# Refining a helical minibinder against YtxJ

The starting design is a 63-residue minibinder that lays two helices against the bacterial target YtxJ, a bacillithiol system redox-active protein.

Target sequence: MNKLQSVEDLAEALHESIERPILLFKHSLTCPISTRALNELQSYLEHADSRISYKLITVQTARGVSDEAASKLRLTHQSPQAILVRNGREVWSASHFDITASALAEAIRRAVG

Starting binder: PSERERAREIFRIILESMRRFLERVANGEGADREEDEEELEDILQAFRQFLRKRLEALRRAAQ

A model of the two together, with the target as the first chain:
């Protein structure tokens, strides 16, 4: 899973989404709500679909990246938030307790099928 | 786990998040102001999402 640490990293990820879907995952350090969502993502990643790329945004250390993603995708910021992107556009998202391993698997399966 | 058990678990996580946040702020151990306000908003949004789902479940049970 690749960490996005600059606005340039985000631009490269959005450009990549033209060729293959990407999953952006926003999370906050030390927050139990984000920790639970990250555990759900990690559970999904045990059998991750290799046809998409997985990108991590840690809000506390990459606030500019988080703000730019919300702006470019026209999506209200939430943390934790999972965003599936294709052709530079959001095609699915979930926040807080809607982020589960099964929801991720279903959304990703639909995006690559 | 039943729907009620899952709801109780989610509620406990929200409360723990609020408790930890308030303890940090009360002890003067908060991050900068913008980070604290952002964390508070995240917890409140999660709680709002939780409450909306509980109201939906209650309405379904009443029909």
């Amino acid at each position: 899973m690749n960490k996005l640490q600059s606005v340039e990293d985000l631009a490269e990820a959005l450009h990549e989404s033209i060729e293959r879907p990407i999953l952006l995952f926003k999370h906050s350090l030390t927050c139990p709500i984000s920790t639970r969502a990250l555990n759900e993502l990690q559970s999904y990643l045990e059998h991750a679909d290799s046809r998409i790329s997985y990108k991590l945004i840690t809000v506390q250390t990459a606030r500019g990246v988080s703000d730019e993603a919300a702006s470019k995708l026209r999506l209200t910021h939430q943390s934790p938030q999972a965003i599936l992107v294709r052709n530079g556009r959001e095609v699915w998202s979930a926040s807080h307790f809607d982020i589960t391993a099964s929801a991720l698997a279903e959304a990703i399966r639909r995006a690559v099928g | 786990p039943s729907e009620r058990e899952r709801a109780r678990e989610i509620f406990r996580i929200i409360l723990e998040s609020m408790r930890r946040f308030l303890e940090r702020v009360a002890n003067g151990e908060g991050a900068d102001r913008e980070e604290d306000e952002e964390e508070l908003e995240d917890i409140l949004q999660a709680f709002r999402q939780f409450l909306r789902k509980r109201l939906e479940a209650l309405r379904r049970a009443a029909q």

On the binder's first helix, I10, I13, I14, S17 and R20 cover a largely nonpolar patch formed by target P32, I33, R36 and F97. The second helix is more polar. Its E34, E35 and E38 form salt bridges with target R63, D42 rests against target S79, and A46 lies on target I33 and H96. Farther along, binder Q49 and K53 engage the target stretch from S95 to D98.

All structures and outcomes here come from computer predictions, and none has been checked by experiment. Each candidate makes one or more swaps in the binder and is compared with the running best, initially the starting design.

## E9W/I13K/S17F

With E9W/I13K/S17F, the modelled interface deteriorates sharply, and the binder has no reliable placement. Binder E9 only grazes target R36, but I13 sits amid target P32, I33, R36 and F97, with S17 beside it on P32 and I33. Lysine would bring a positive charge near that arginine, and phenylalanine may be too large for the serine's space. Either could be harmful, though the three swaps cannot be judged separately.

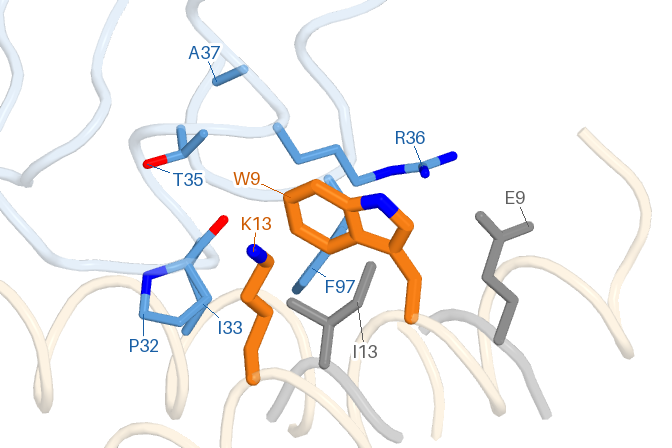
Binder I13K and E9W near target P32, I33, R36 and F97, with the candidate overlaid on the earlier pose, old side chains gray, new ones orange and target residues blue. These views use one predicted model apiece and draw its polar contacts as dashes; the description keeps to bonds found in a majority of the models.

## Q49I

The modelled interface deteriorates under Q49I. The glutamine hydrogen-bonds to the backbone of target S95 and F97, and also to the S95 and D98 side chains. Isoleucine has no polar group to do this and merely brushes target Q78, S95 and H96. It probably offers too little packing to repay the lost bonds.

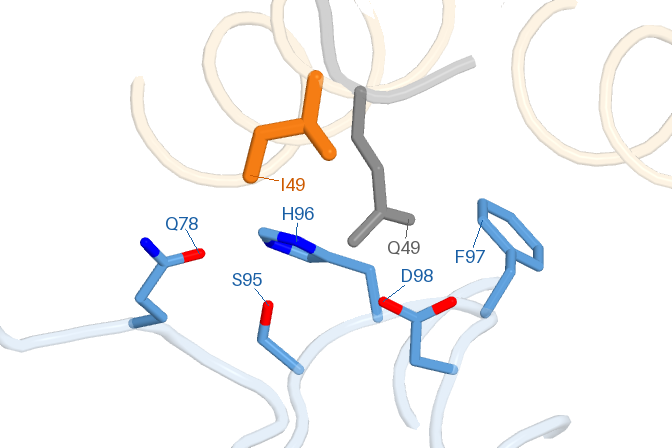
Binder Q49I beside target Q78 and S95 through D98.

## I10V/I13W

Combining I10V/I13W makes the modelled interface deteriorate. Valine still touches target F97, while tryptophan keeps target P32, R36 and F97 but loses I33. Binder E16 and S17 pick up contacts, yet on the other helix E34 loses its salt bridge and Q49 its bonds to the target backbone. Such distant losses suggest that the binder shifts, perhaps to accommodate the large ring.

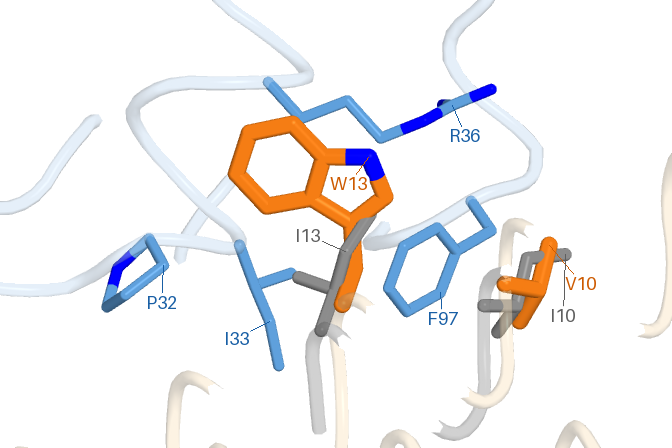
Binder I13W and I10V against target P32, I33, R36 and F97.

## R20Y/Q49S

R20Y/Q49S leaves the modelled interface about level, so the starting design remains the running best. Tyrosine gives up the arginine's contact with target P32 and only skims T30, while serine makes no lasting contact. Binder E38 gains packing on target H77, but E34 loses its salt bridge. The contacts do not explain why these losses cost so little. Evidently the Q49 hydrogen bonds are not essential in every setting.

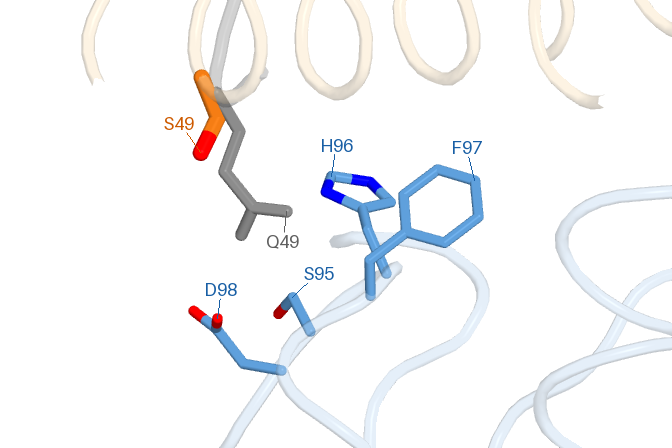
Binder Q49S facing target S95, H96, F97 and D98.

## I10V/I14E

For I10V/I14E, the modelled interface deteriorates severely, and no dependable pose emerges. Both isoleucines originally rest on target F97. Valine at position 10 was compatible with a docked pose earlier, so suspicion falls on glutamate, whose charge would be costly to bury against an aromatic ring. I14E is not tested alone, however.

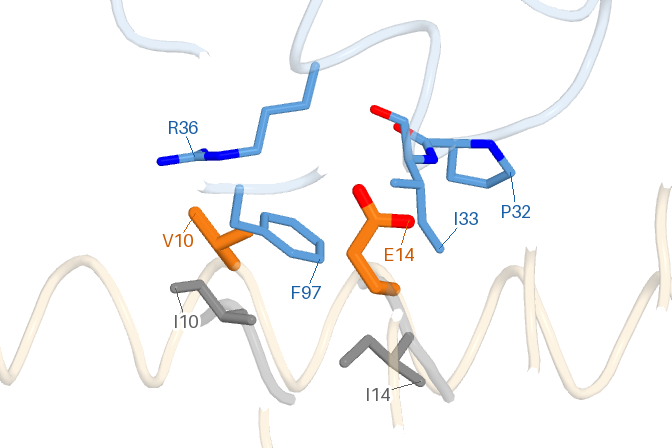
Binder I14E and I10V near target P32, I33, R36 and F97, with the candidate superimposed on the earlier pose.

## I10N/S17A

The modelled interface improves with I10N/S17A, which becomes the running best. Asparagine retains the contact with target F97, alanine retains P32 and I33, and binder E16 now settles on target P32. Alanine favors a helix and spares a hydroxyl from burial against nonpolar neighbors. That is a plausible source of the gain, although the asparagine may contribute too.

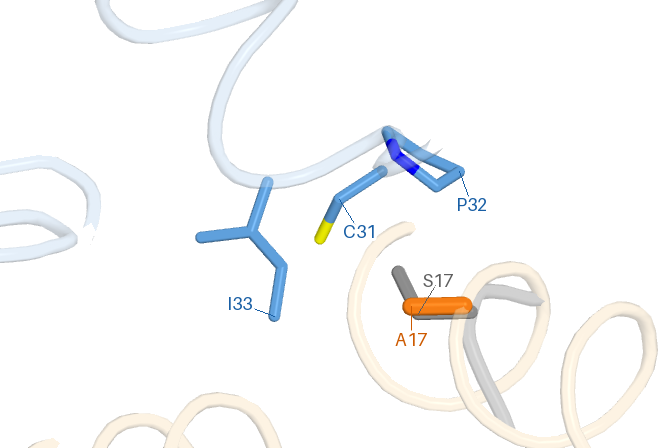
Binder S17A next to target C31, P32 and I33.

## K53L

After K53L, the modelled interface deteriorates. Lysine forms a salt bridge with target D98, whereas leucine hardly reaches F97 or D98. Binder R20, D42 and Q49 gain contacts, but I13 slips off target F97. The likely lesson is that this acidic spot suits a positive partner better than a nonpolar one.

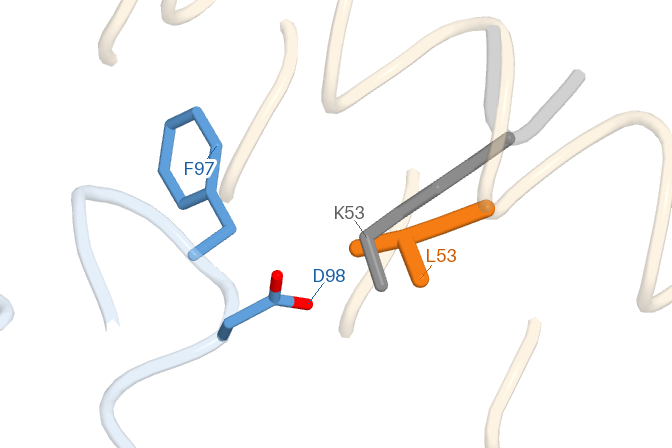
Binder K53L near target F97 and D98.

## E35D

E35D alone leaves the modelled interface essentially unchanged and is not adopted. Aspartate is one carbon shorter than glutamate but still forms the salt bridge with target R63, so either length appears to serve.

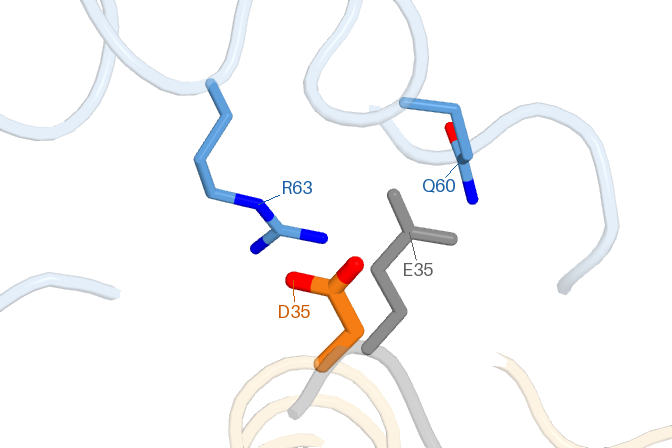
Binder E35D alongside target Q60 and R63.

## D42Q

With D42Q, the modelled interface improves, and the swap joins the running best. Aspartate simply rests on target S79. Glutamine packs against both Q78 and S79 and hydrogen-bonds to the S79 backbone and to H96. Binder A46 and Q49 also come to rest on target F97. The longer, neutral side chain can both donate and accept hydrogen bonds, which probably suits these polar loops.

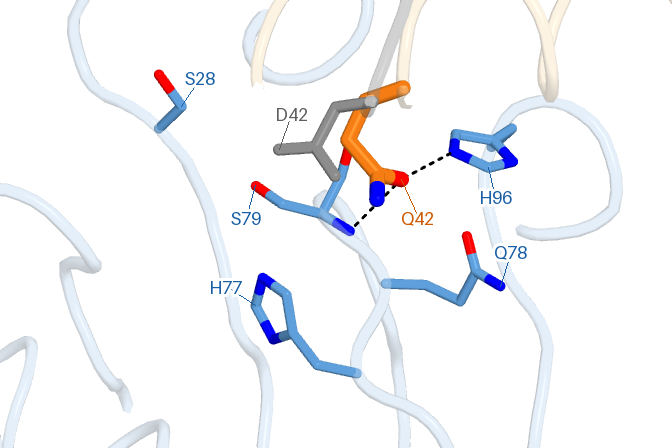
Binder D42Q among target S28, H77, Q78, S79 and H96.

## E16D

The modelled interface holds steady under E16D, and the running best keeps its glutamate. The shorter aspartate nearly loses touch with target P32, suggesting that the glutamate's contact there is worth little.

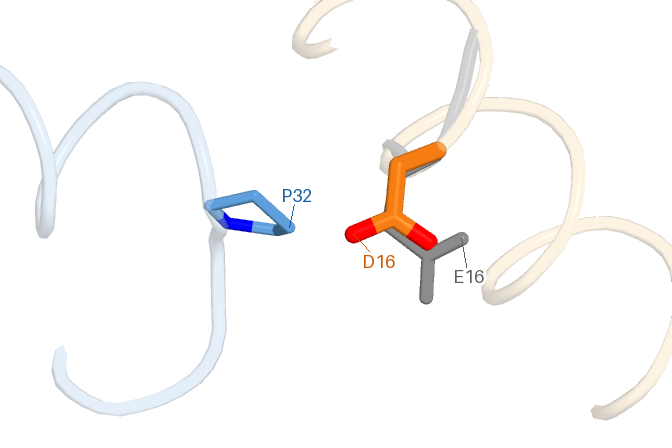
Binder E16D beside target P32.

## R6H/E38R/Q42T

R6H/E38R/Q42T causes the modelled interface to deteriorate markedly. Histidine removes a positive charge near target R36 but makes no stable contact. Binder E38, which by now bonds to target H77 as well as R63, becomes an arginine that places like charge beside R63. Threonine scarcely reaches target S79 and H96, and binder A46 and Q49 stop packing on target F97. Charge repulsion and the loss of the glutamine's bonds probably both contribute.

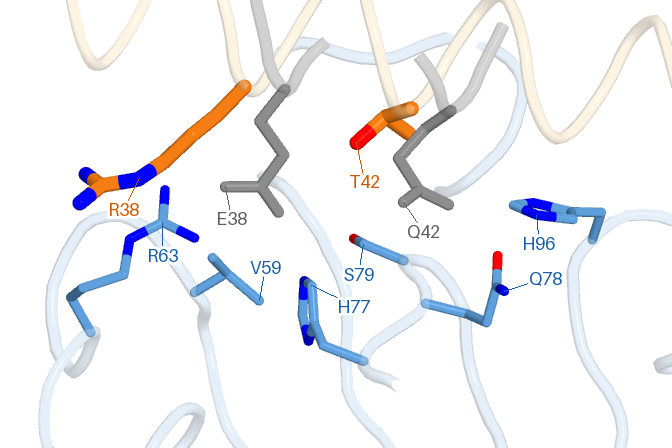
Binder Q42T and E38R near target R63, H77, Q78, S79 and H96.

## E16L/E35D/E38D

The modelled interface improves with E16L/E35D/E38D, and all three swaps enter the running best. Leucine gives target P32 a nonpolar partner. Both aspartates keep their salt bridges to target R63, and D38 also packs against it while preserving the hydrogen bond to H77. The gain comes even though binder E34 now lies near the like charge of target D67. Since E35D made no clear difference earlier, the other two swaps are the likelier causes, but neither is isolated.

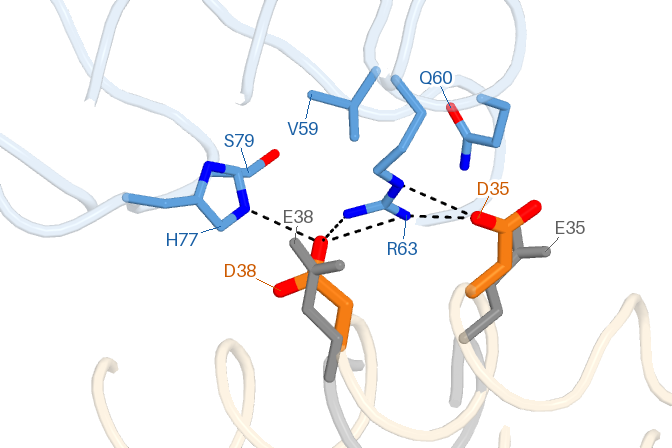
Binder E38D and E35D around target V59, Q60, R63, H77 and S79.

## N10L/A17F

Under N10L/A17F, the modelled interface deteriorates steeply. Leucine keeps the contact with target F97, but phenylalanine loses the alanine's hold on P32 and I33. Binder I13 also leaves target F97, and L16 and R20 leave target P32, although E34 regains its salt bridge. The ring seems too big for the space and may push the first helix away. This would also fit the earlier candidate containing S17F, though phenylalanine is never tested alone.

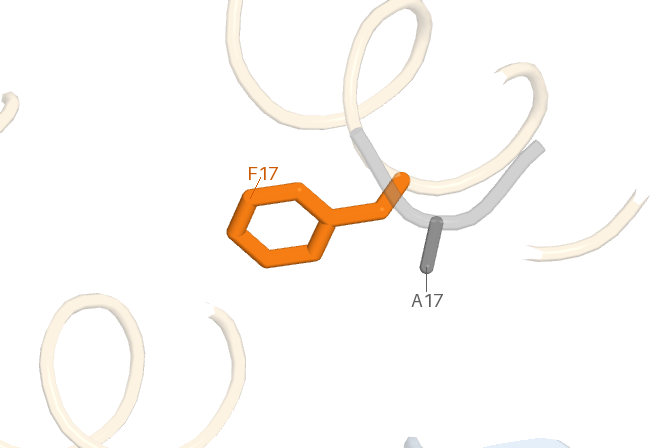
Binder A17F, with the old binder overlaid on the new pose and no target residue near enough to draw.

## Q45L

Q45L makes no appreciable difference to the modelled interface and is not kept. The glutamine's hydrogen bond to target Q78 gives way to leucine packing on target H96, apparently an even trade.

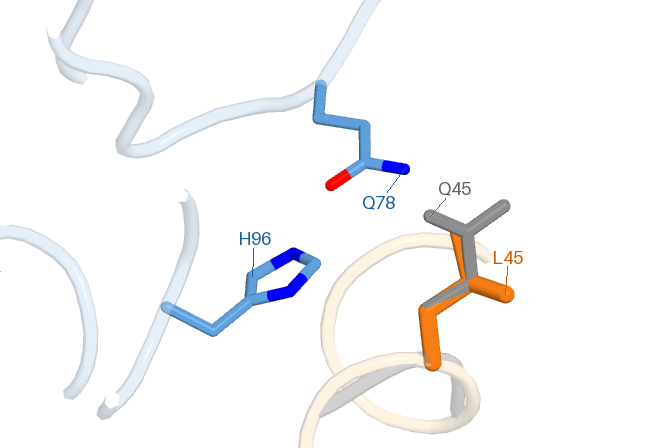
Binder Q45L near target Q78 and H96.

## F21L/Q45L/K53R

With F21L/Q45L/K53R, the modelled interface stays much the same, as does the running best. Neither residue at binder position 21 makes a lasting target contact, and L45 again trades target Q78 for H96. Arginine preserves the salt bridge to target D98, consistent with charge being what matters at position 53. New contacts from binder R24 and E39 to target T30 bring no net gain.

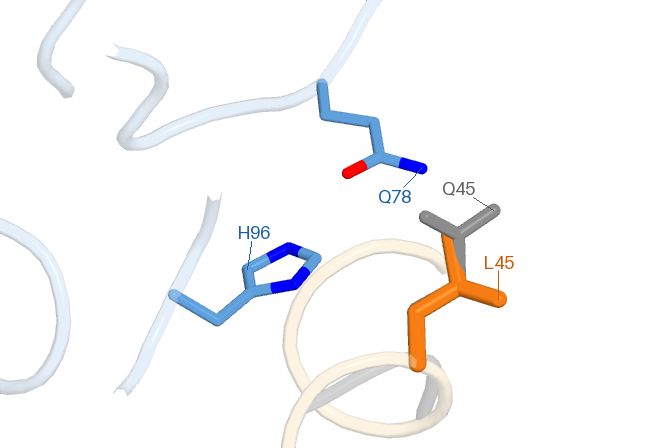
Binder Q45L, within the triple swap, beside target Q78 and H96.

## I13M/E39L/Q42R

I13M/E39L/Q42R makes the modelled interface deteriorate substantially. Methionine keeps target P32 and F97 but loses I33 and R36. Leucine packs on target C31, which the glutamate only grazes. Arginine touches target S79 without the glutamine's hydrogen bonds, and binder D38 loses its bond to target H77 and its packing on R63. Losses on both helices probably outweigh the leucine's new contact.

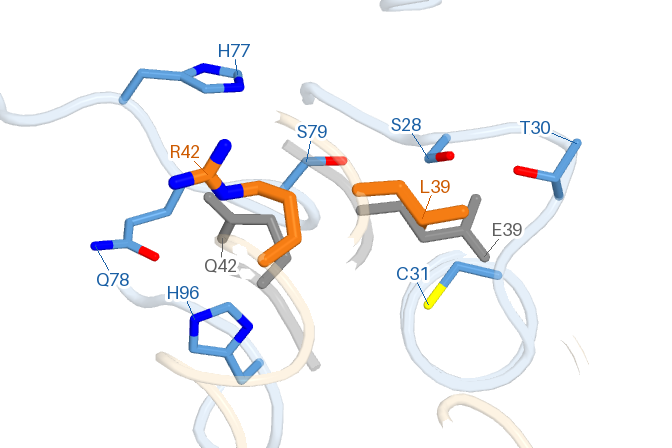
Binder Q42R and E39L among target T30, C31, H77, Q78, S79 and H96.

## The resulting design

The best design overall carries I10N/E16L/S17A/E35D/E38D/D42Q. Its modelled interface is confidently placed and greatly improved over the start.

Final binder: PSERERARENFRIILLAMRRFLERVANGEGADREDDEDELEQILQAFRQFLRKRLEALRRAAQ

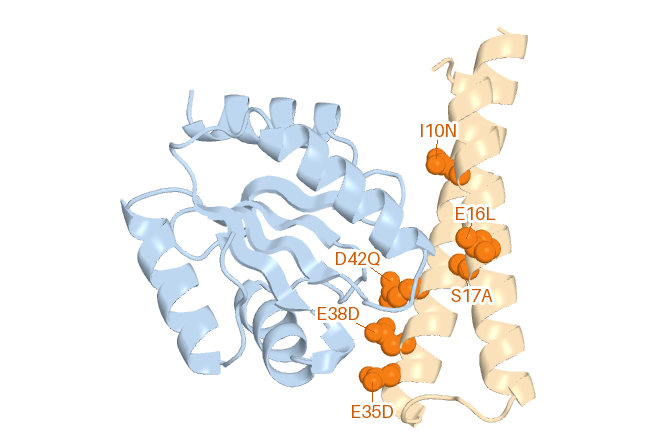
The final complex, with the target pale blue, the binder pale orange and side chains that differ from the start as orange spheres.

## What YtxJ wants from a binder

Against target P32, I33 and F97, the predictions favor a close, mostly nonpolar fit: isoleucines at binder positions 13 and 14, a small alanine at 17 and leucine at 16, with asparagine accepted at 10. Candidates with an aromatic ring at 13 or 17, or a charge at 13 or 14, all fare worse, though each carries other swaps too.

On the second helix, the predictions favor acidic residues at binder positions 35 and 38 facing target R63, and lysine or arginine at 53 facing target D98. Glutamine at 42, bonding to target S79 and H96, has the clearest support as an individual gain. Glutamine is preferred to isoleucine at 49, while 45 accepts glutamine or leucine. The changes to avoid on this helix are a positive charge beside target R63, a nonpolar replacement at binder position 53, and swaps that give up the hydrogen bonds of binder Q42.